Client: The target is a DUF7343 domain-containing protein: MKTYYAPGNGNGRENTAVVLKTLKPEERSIVNVLDAHGGTYLQKYITREAGLSRLKTHRMVAALSERGIVQVEKYGNTNQVKLAKWFHDGMHQP

The starting nanobody is: QVQLVESGGGLVQAGGSLRLSCAASGITGKINMAAWYRQDPGKQRALVARIYGRTLTNYDDSVKGRFTISRDNAKNTVHLQMNSLKPEDTAVYYCNANLDFDDDDYWGQGTQVTVSS

Modelled complex:
Amino acid sequence: MKTYYAPGNGNGRENTAVVLKTLKPEERSIVNVLDAHGGTYLQKYITREAGLSRLKTHRMVAALSERGIVQVEKYGNTNQVKLAKWFHDGMHQP
Amino acid sequence: QVQLVESGGGLVQAGGSLRLSCAASGITGKINMAAWYRQDPGKQRALVARIYGRTLTNYDDSVKGRFTISRDNAKNTVHLQMNSLKPEDTAVYYCNANLDFDDDDYWGQGTQVTVSS
């Protein structure tokens, strides 16, 4: 069962903070690695820097994508992973 | 280029149902976020429902339990199932979306929903 979740319409920072509290520790590590690299990074490098197995990184990226927190596209033999604009803007608004 | 096209609006009696659809064309990516807004004459557009990714939804309190937003990943379409319609649901409904790897914000032209007593 997917949880109803009500991100706010006006303040992306508040929405991001609430969503961050719902993340598993491994999902949060992935988000933090992405943020440290300007919001976009290759999944193979995320695996290394988050300190996760390749399989766990794949599963966690998929779980984040299901909730629209990250966007994923194939890039050679790996994936390019990007924080969704609504989420990334909330992390960096003044 | 990128276009959002709404359909499924129309006239319906109170207590009835409509299913709105929003199709994205001119794209190669997938919808990341989609929303339905309504506009009453002389007012700003107001959020009705939003979906992030496949699963994370938000609804205006006035439509909770009656409306369901959903998406079809295979067709890049978004739907609003509108049940138990009331005369106060009468408005122009607009589709809004953001796409994967595209930072632009897209809007449809709107579709009229009219609920009669």
């Amino acid at each position: 069962m997917k949880t109803y979740y009500a991100p706010g319409n006006g303040n992306g920072r508040e929405n991001t903070a609430v969503v961050l509290k719902t993340l598993k520790p491994e999902e949060r590590s992935i988000v933090n690695v992405l943020d440290a690299h300007g919001g976009t990074y290759l999944q193979k490098y995320i695996t290394r820097e988050a300190g996760l197995s390749r399989l766990k990184t794949h599963r966690m990226v998929a779980a984040l994508s299901e909730r629209g927190i990250v966007q994923v596209e194939k890039y050679g033999n790996t994936n390019q992973v990007k924080l969704a604009k609504w989420f990334h803007d909330g992390m960096h608004q003044p | 280029q990128v276009q959002l096209v709404e359909s499924g609006g129309g006239l319906v009696q109170a207590g009835g149902s409509l299913r709105l659809s929003c199709a994205a064309s001119g794209i190669t990516g997938k919808i990341n976020m989609a929303a339905w807004y309504r506009q009453d004459p002389g007012k700003q557009r107001a959020l009705v429902a939003r979906i992030y990714g496949r699963t994370l939804t938000n609804y205006d309190d006035s439509v909770k339990g009656r409306f369901t937003i959903s998406r079809d990943n295979a067709k890049n379409t978004v739907h609003l199932q509108m049940n138990s319609l009331k005369p106060e649901d009468t408005a122009v409904y607009y589709c809004n979306a953001n796409l994967d790897f595209d930072d632009d914000d897209y809007w449809g032209q709107g579709t009229q929903v009219t609920v009669s007593s």

Consultant: Every structure and outcome here comes from computational prediction, not from an assay.

Client: Numbering sequentially along each chain, what does T55G do to the binder?

Consultant: T55 in CDR2 hydrogen-bonds to the backbone of target E66 through both its backbone and its side chain. The variant ranks far worse than the start, with no reliable pose. Glycine removes the side chain and probably makes the loop too flexible to hold the backbone pairing.

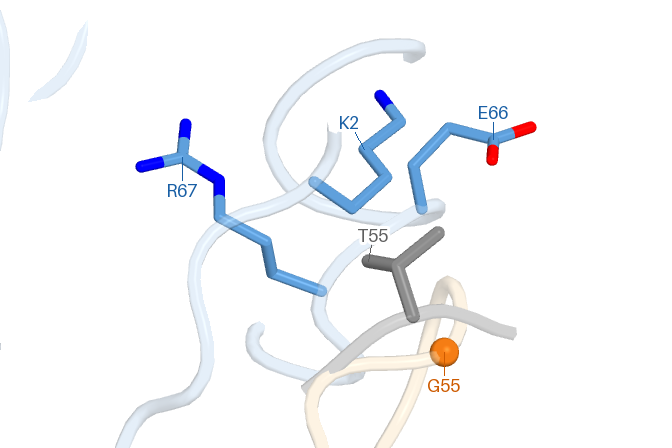
T55G is overlaid on the earlier pose, with the old side chain gray, the new residue orange, and target K2, E66 and R67 blue. Each close-up shows one of several predicted models, with close polar atoms joined by dashes; the description keeps to bonds found in a majority of the models.

Client: What about G53T?

Consultant: G53 in CDR2 grazes target S65, E66, R67 and G68. Threonine is predicted to bind far more weakly, and the binder has no convincing placement. A branched side chain may not fit so near that stretch.

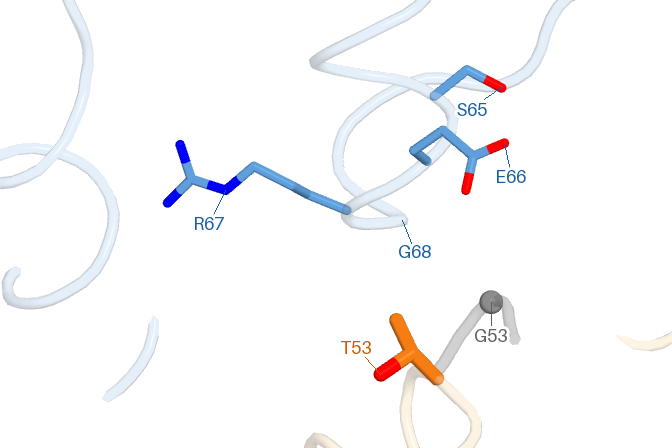
G53T is shown beside target S65, E66, R67 and G68.

Client: And L56I+F101L?

Consultant: L56 in CDR2 rests against target W86. F101 in CDR3 lies against target Q71, V72, E73, Q80 and K82, and its backbone hydrogen-bonds to Q71. The pair underperforms badly in silico and yields no trustworthy complex. Both substitutions reshape a hydrophobic contact, so either could be responsible.

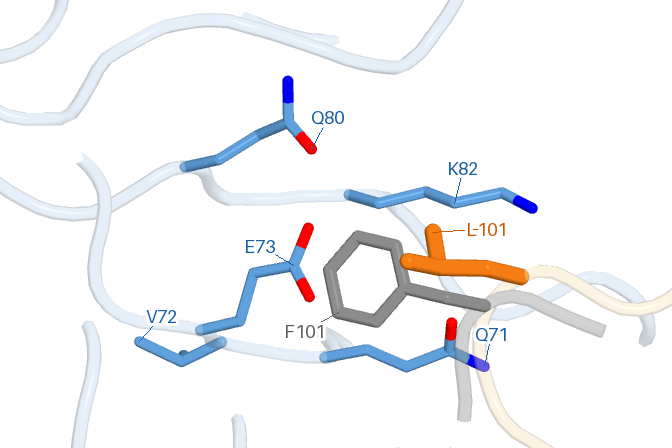
F101L is overlaid on the earlier pose near target Q71, V72, E73, Q80 and K82.

Client: How does G53Q fare?

Consultant: It replaces the glycine that skims target S65 through G68, and it ranks far worse. No dependable pose emerges. Flexible glutamine fails as branched threonine does, which suggests there is little room for a side chain.

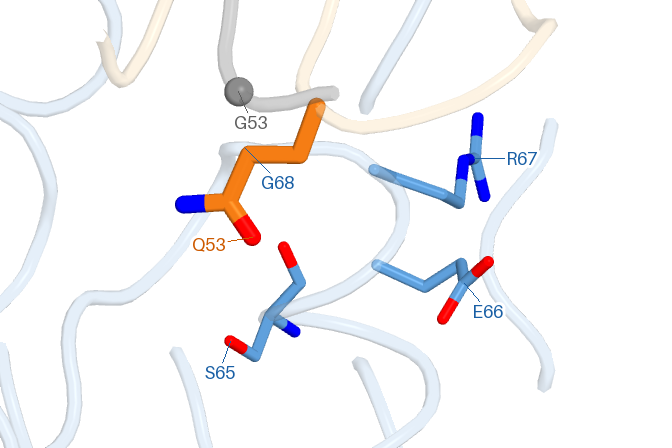
G53Q appears next to target S65, E66, R67 and G68.

Client: What happens with N32M?

Consultant: N32 in CDR1 hydrogen-bonds to the backbone of target G68 and to target Q71, which it also leans on. Methionine is predicted to impair binding severely, leaving the placement uncertain. It is longer and lacks the amide, so it probably cannot replace those polar contacts.

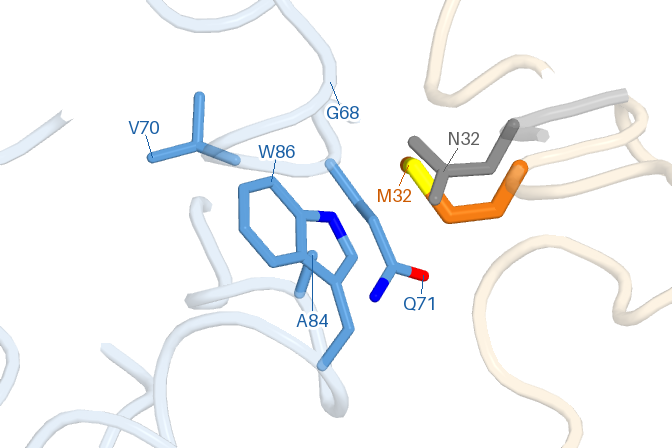
N32M is shown with target G68, V70, Q71, A84 and W86.

Client: And N32R+D100N?

Consultant: Binder N32 bonds to target G68 and Q71, while D100 in CDR3 sits against that same Q71. This variant ranks far worse and has no credible pose. Arginine can donate hydrogen bonds but may be too large here, although its effect cannot be separated from that of D100N.

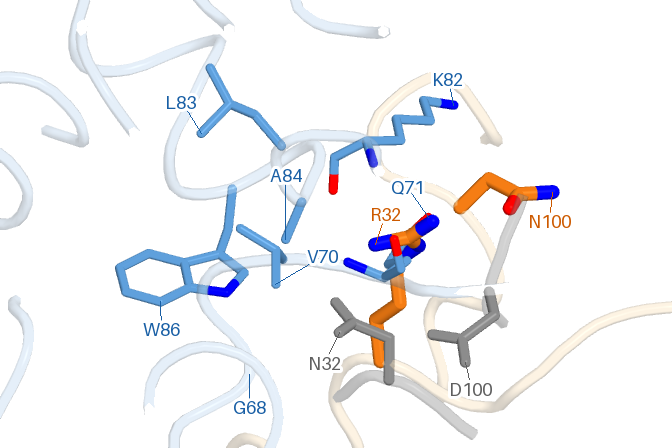
N32R+D100N is overlaid on the earlier pose among target residues including G68, Q71, K82 and W86.

Client: What does F101L do alone?

Consultant: It removes the ring lying across target Q71, V72, E73, Q80 and K82. Predicted binding is far weaker, with no settled pose. Leucine probably cannot cover these strand residues as a broad, flat ring does. This could account for the L56I+F101L result, leaving the effect of L56I unknown.

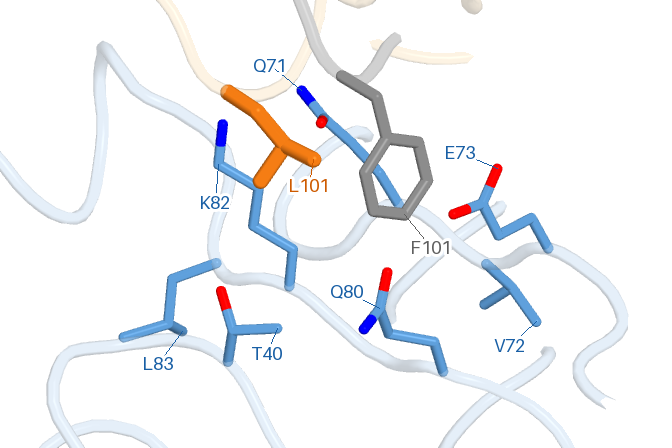
F101L is overlaid on the earlier pose among target residues including Q71, V72, E73, Q80 and K82.

Client: How about G53P+Y59W?

Consultant: In CDR2, G53 brushes target S65 through G68, and Y59 has no consistent target contact. The pair ranks far worse, and the binder cannot be placed reliably. Proline is the likelier cause, given its restricted backbone and the other G53 results, but Y59W is not cleared.

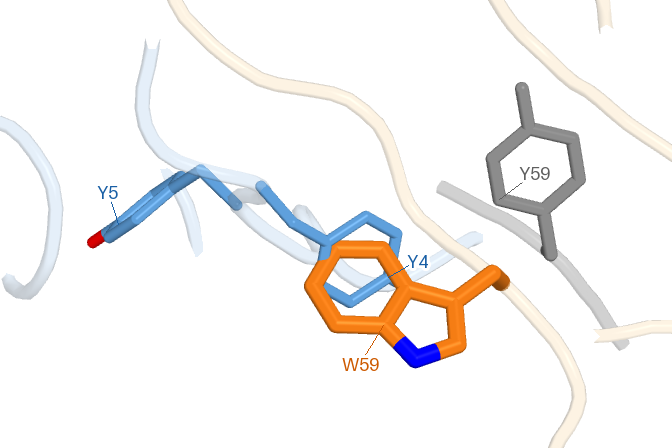
Y59W is overlaid on the earlier pose near target Y4 and Y5.

Client: What comes of Y52H+F101L?

Consultant: Y52 in CDR2 nestles against target P7 and W86, while binder F101 covers the strand surface around target Q71. The variant greatly underperforms in silico, without a dependable complex. F101L does that alone, so this says little about histidine at position 52.

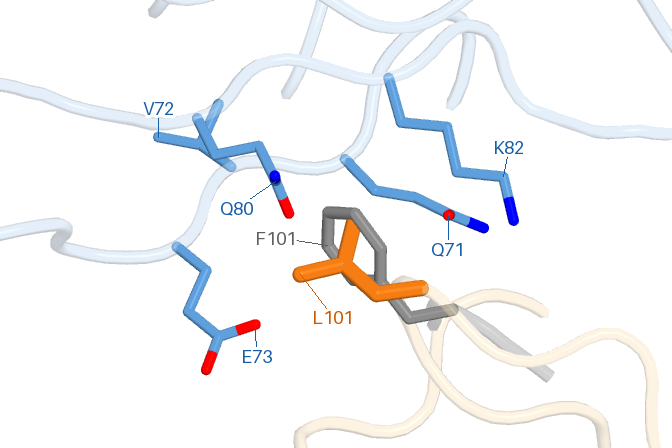
F101L is shown with target Q71, V72, E73, Q80 and K82.

Client: And N58D+D100S?

Consultant: N58 in CDR2 lightly contacts target Y4, Y5 and A6, and binder D100 rests on target Q71. The ranking is about the same, so the start remains the best design so far. The pose shifts: D58 grazes target A6, P7, G8, G10 and N15, S100 still meets Q71, and binder N32 loses its hydrogen bonds to target G68 and Q71. The charge at position 100 seems dispensable in this pairing, but the contacts do not explain why the lost bonds cost so little.

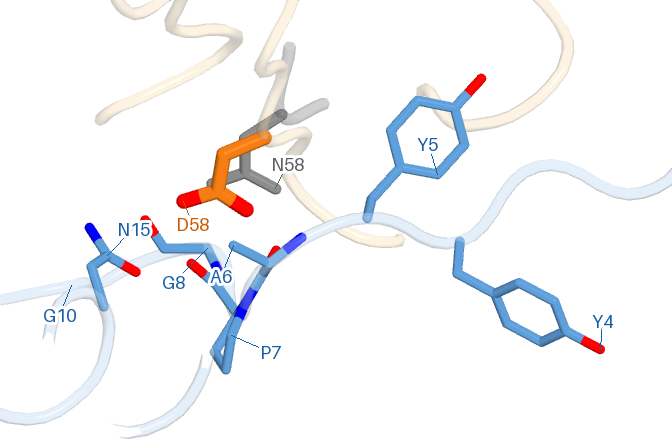
N58D appears with target Y4, Y5, A6, P7, G8, G10 and N15.

Client: What about T57I+D103E?

Consultant: T57 in CDR2 just reaches target Y4. D103 in CDR3 forms a salt bridge with target K82 and lies against target K85. Predicted binding is essentially unchanged, and neither substitution is kept.

In a shifted pose, I57 makes backbone hydrogen bonds with target Y4 and A6 and leans on Y5, while E103 retains the salt bridge. Binder R54 and T55 gain contact with target M1, and T55 pairs with the Y4 backbone. However, the K85 contact and the bond from binder N32 to target Q71 disappear, so gains and losses may cancel.

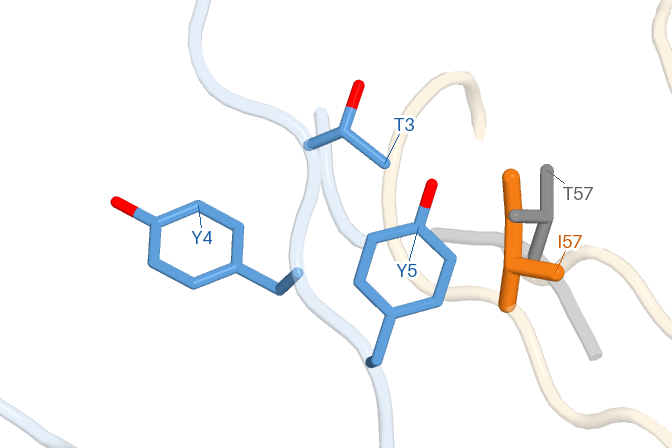
T57I is shown beside target T3, Y4 and Y5.

Client: How does N32V do?

Consultant: It replaces the amide that bonds to target G68 and Q71. The variant ranks far worse, with no clear binding arrangement. Valine is compact, so excess length is unlikely to be the only problem at this position.

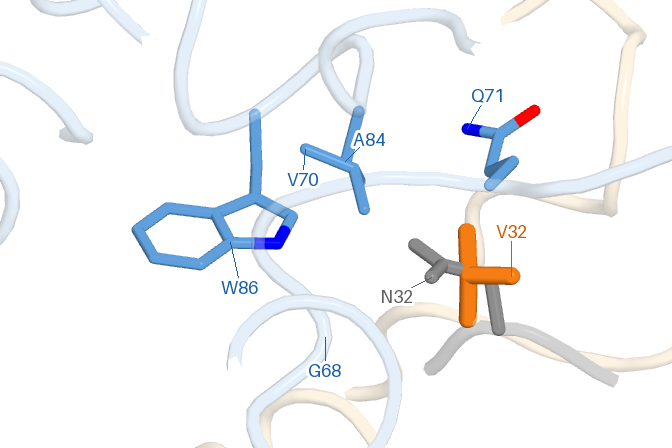
N32V appears with target G68, V70, Q71, A84 and W86.

Client: And N32T?

Consultant: Here a hydroxyl stands in for the amide facing target G68 and Q71. It is predicted to bind far more weakly, and its pose is unreliable. Being small and polar appears insufficient; asparagine's particular reach and shape probably matter.

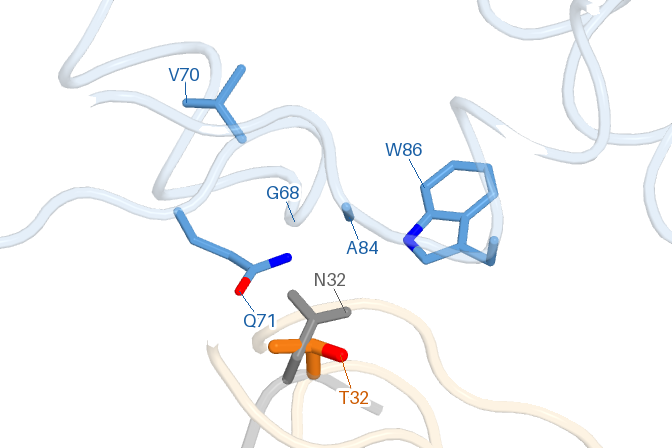
N32T is drawn near target G68, V70, Q71, A84 and W86.

Client: What does F101L+D103N give?

Consultant: Binder F101 spans the strands around target Q71, and binder D103 pairs with target K82 and touches K85. The variant ranks far worse, with no convincing complex. Asparagine lacks the charge for a salt bridge, but F101L alone suffices for such a drop, so the value of that charge is unresolved.

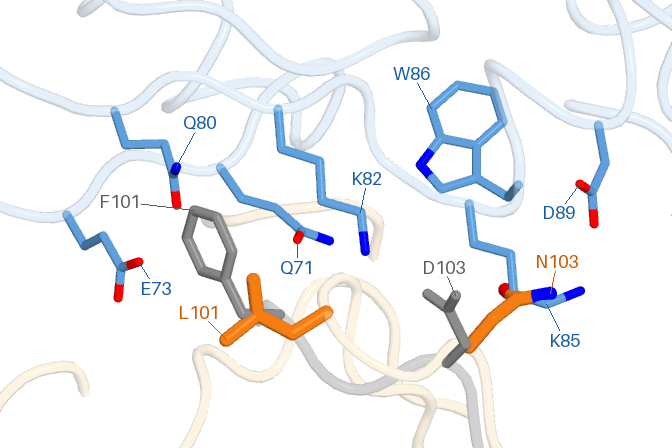
F101L+D103N is overlaid on the earlier pose among target residues including Q71, E73, Q80, K82 and K85.

Client: What about F101S?

Consultant: Serine replaces the ring covering target Q71, V72, E73, Q80 and K82. It is predicted to impair binding greatly, and no firm pose results. Both serine and leucine retain the backbone that could bond to Q71, so the missing ring is the likely cause.

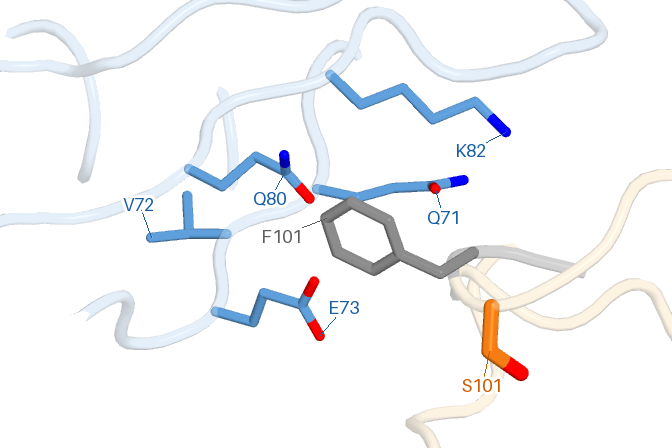
F101S is overlaid on the earlier pose near target Q71, V72, E73, Q80 and K82.

Client: How does T57L fare?

Consultant: Binder T57 makes only glancing contact with target Y4. Leucine outperforms it in silico, and this variant becomes the best design so far. L57 lies against target T3 and Y5 and forms backbone hydrogen bonds with Y4 and A6, while binder L56 gains contact with target V19.

A larger hydrophobic side chain probably supports strand-like pairing with the target's N-terminal segment. Isoleucine makes the same backbone bonds in T57I+D103E without a gain, a difference that could reflect leucine's contact with T3 or the accompanying D103E.

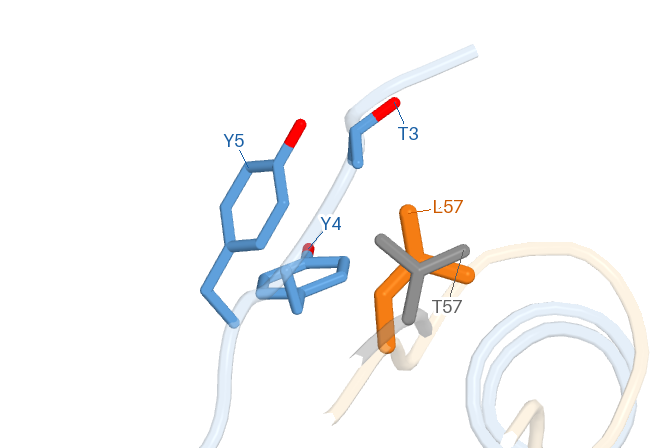
T57L is shown beside target T3, Y4 and Y5.

Client: With T57L in place, what does T55I+D100S do?

Consultant: Binder T55 now touches target M1 and K2, pairs with the backbones of target Y4 and E66, and bonds to the E66 backbone through its hydroxyl. Binder D100 rests on target Q71. The variant ranks better than the best design so far, and both substitutions are carried forward.

I55 keeps the backbone pairing and fits against target M1, Y4, E66 and R67. S100 still meets Q71, while binder L56 loses contact with target W86. Isoleucine is branched like threonine and may steady the loop while burying more surface, but neither substitution is tested alone, so neither can take the credit.

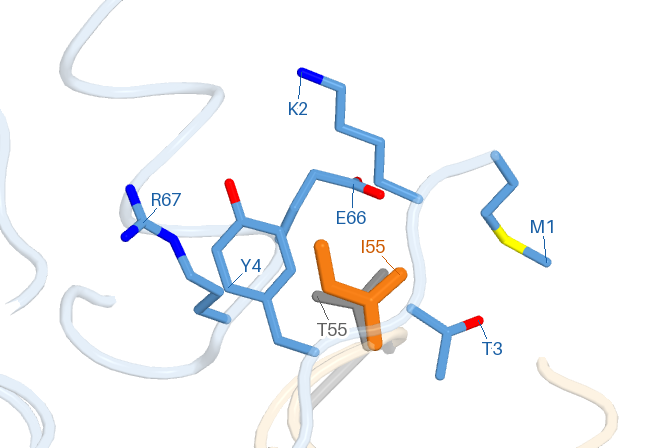
T55I appears with target M1, K2, T3, Y4, E66 and R67.

Client: And N58Q on that design?

Consultant: Binder N58 sits against target A6. Glutamine is predicted to bind far more tightly, and it is kept. Q58 retains the A6 contact and hydrogen-bonds to target N15 and the backbones of target P7 and G10. Binder L56 also gains target Y5 and regains W86. The extra methylene probably brings the amide within bonding distance of a loop that the shorter aspartate only grazes in N58D+D100S.

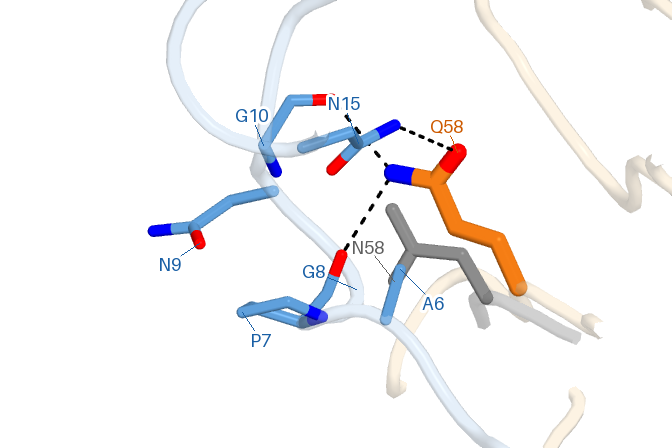
N58Q is shown with target A6, P7, G8, N9, G10 and N15.

Client: Which design is best overall?

Consultant: The one carrying T55I+T57L+N58Q+D100S, which ranks far better than the start and has a confidently predicted interface. Its sequence is: QVQLVESGGGLVQAGGSLRLSCAASGITGKINMAAWYRQDPGKQRALVARIYGRILLQYDDSVKGRFTISRDNAKNTVHLQMNSLKPEDTAVYYCNANLSFDDDDYWGQGTQVTVSS

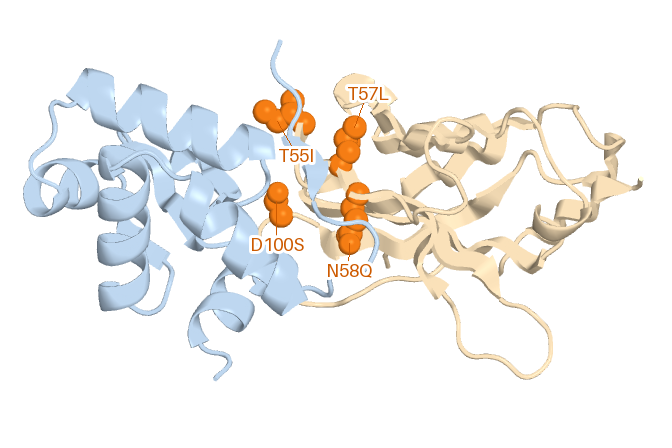
The whole complex shows the target in pale blue and the binder in pale orange, with the side chains of T55I+T57L+N58Q+D100S as orange spheres.

Client: So what does this target want from a binder?

Consultant: The predictions favor a CDR2 that pairs its backbone with target Y4, A6 and E66. The clearest gains come from leucine at binder position 57, against target T3 and Y5, and glutamine at 58, reaching target P7, G10 and N15. Isoleucine at 55 and serine at 100 are supported only as a pair.

They also favor keeping the binder's asparagine at 32, facing target G68 and Q71, glycine at 53, and phenylalanine at 101, across the target's strands. The best design retains binder Y52 and L56 against target W86, plus salt bridges from binder R54 to target E66 and binder D103 to target K82, though no variant isolates their importance.

The changes to avoid, on these predictions, are adding a side chain at 53, removing the one at 55, replacing the amide at 32, and trading the ring at 101 for something smaller.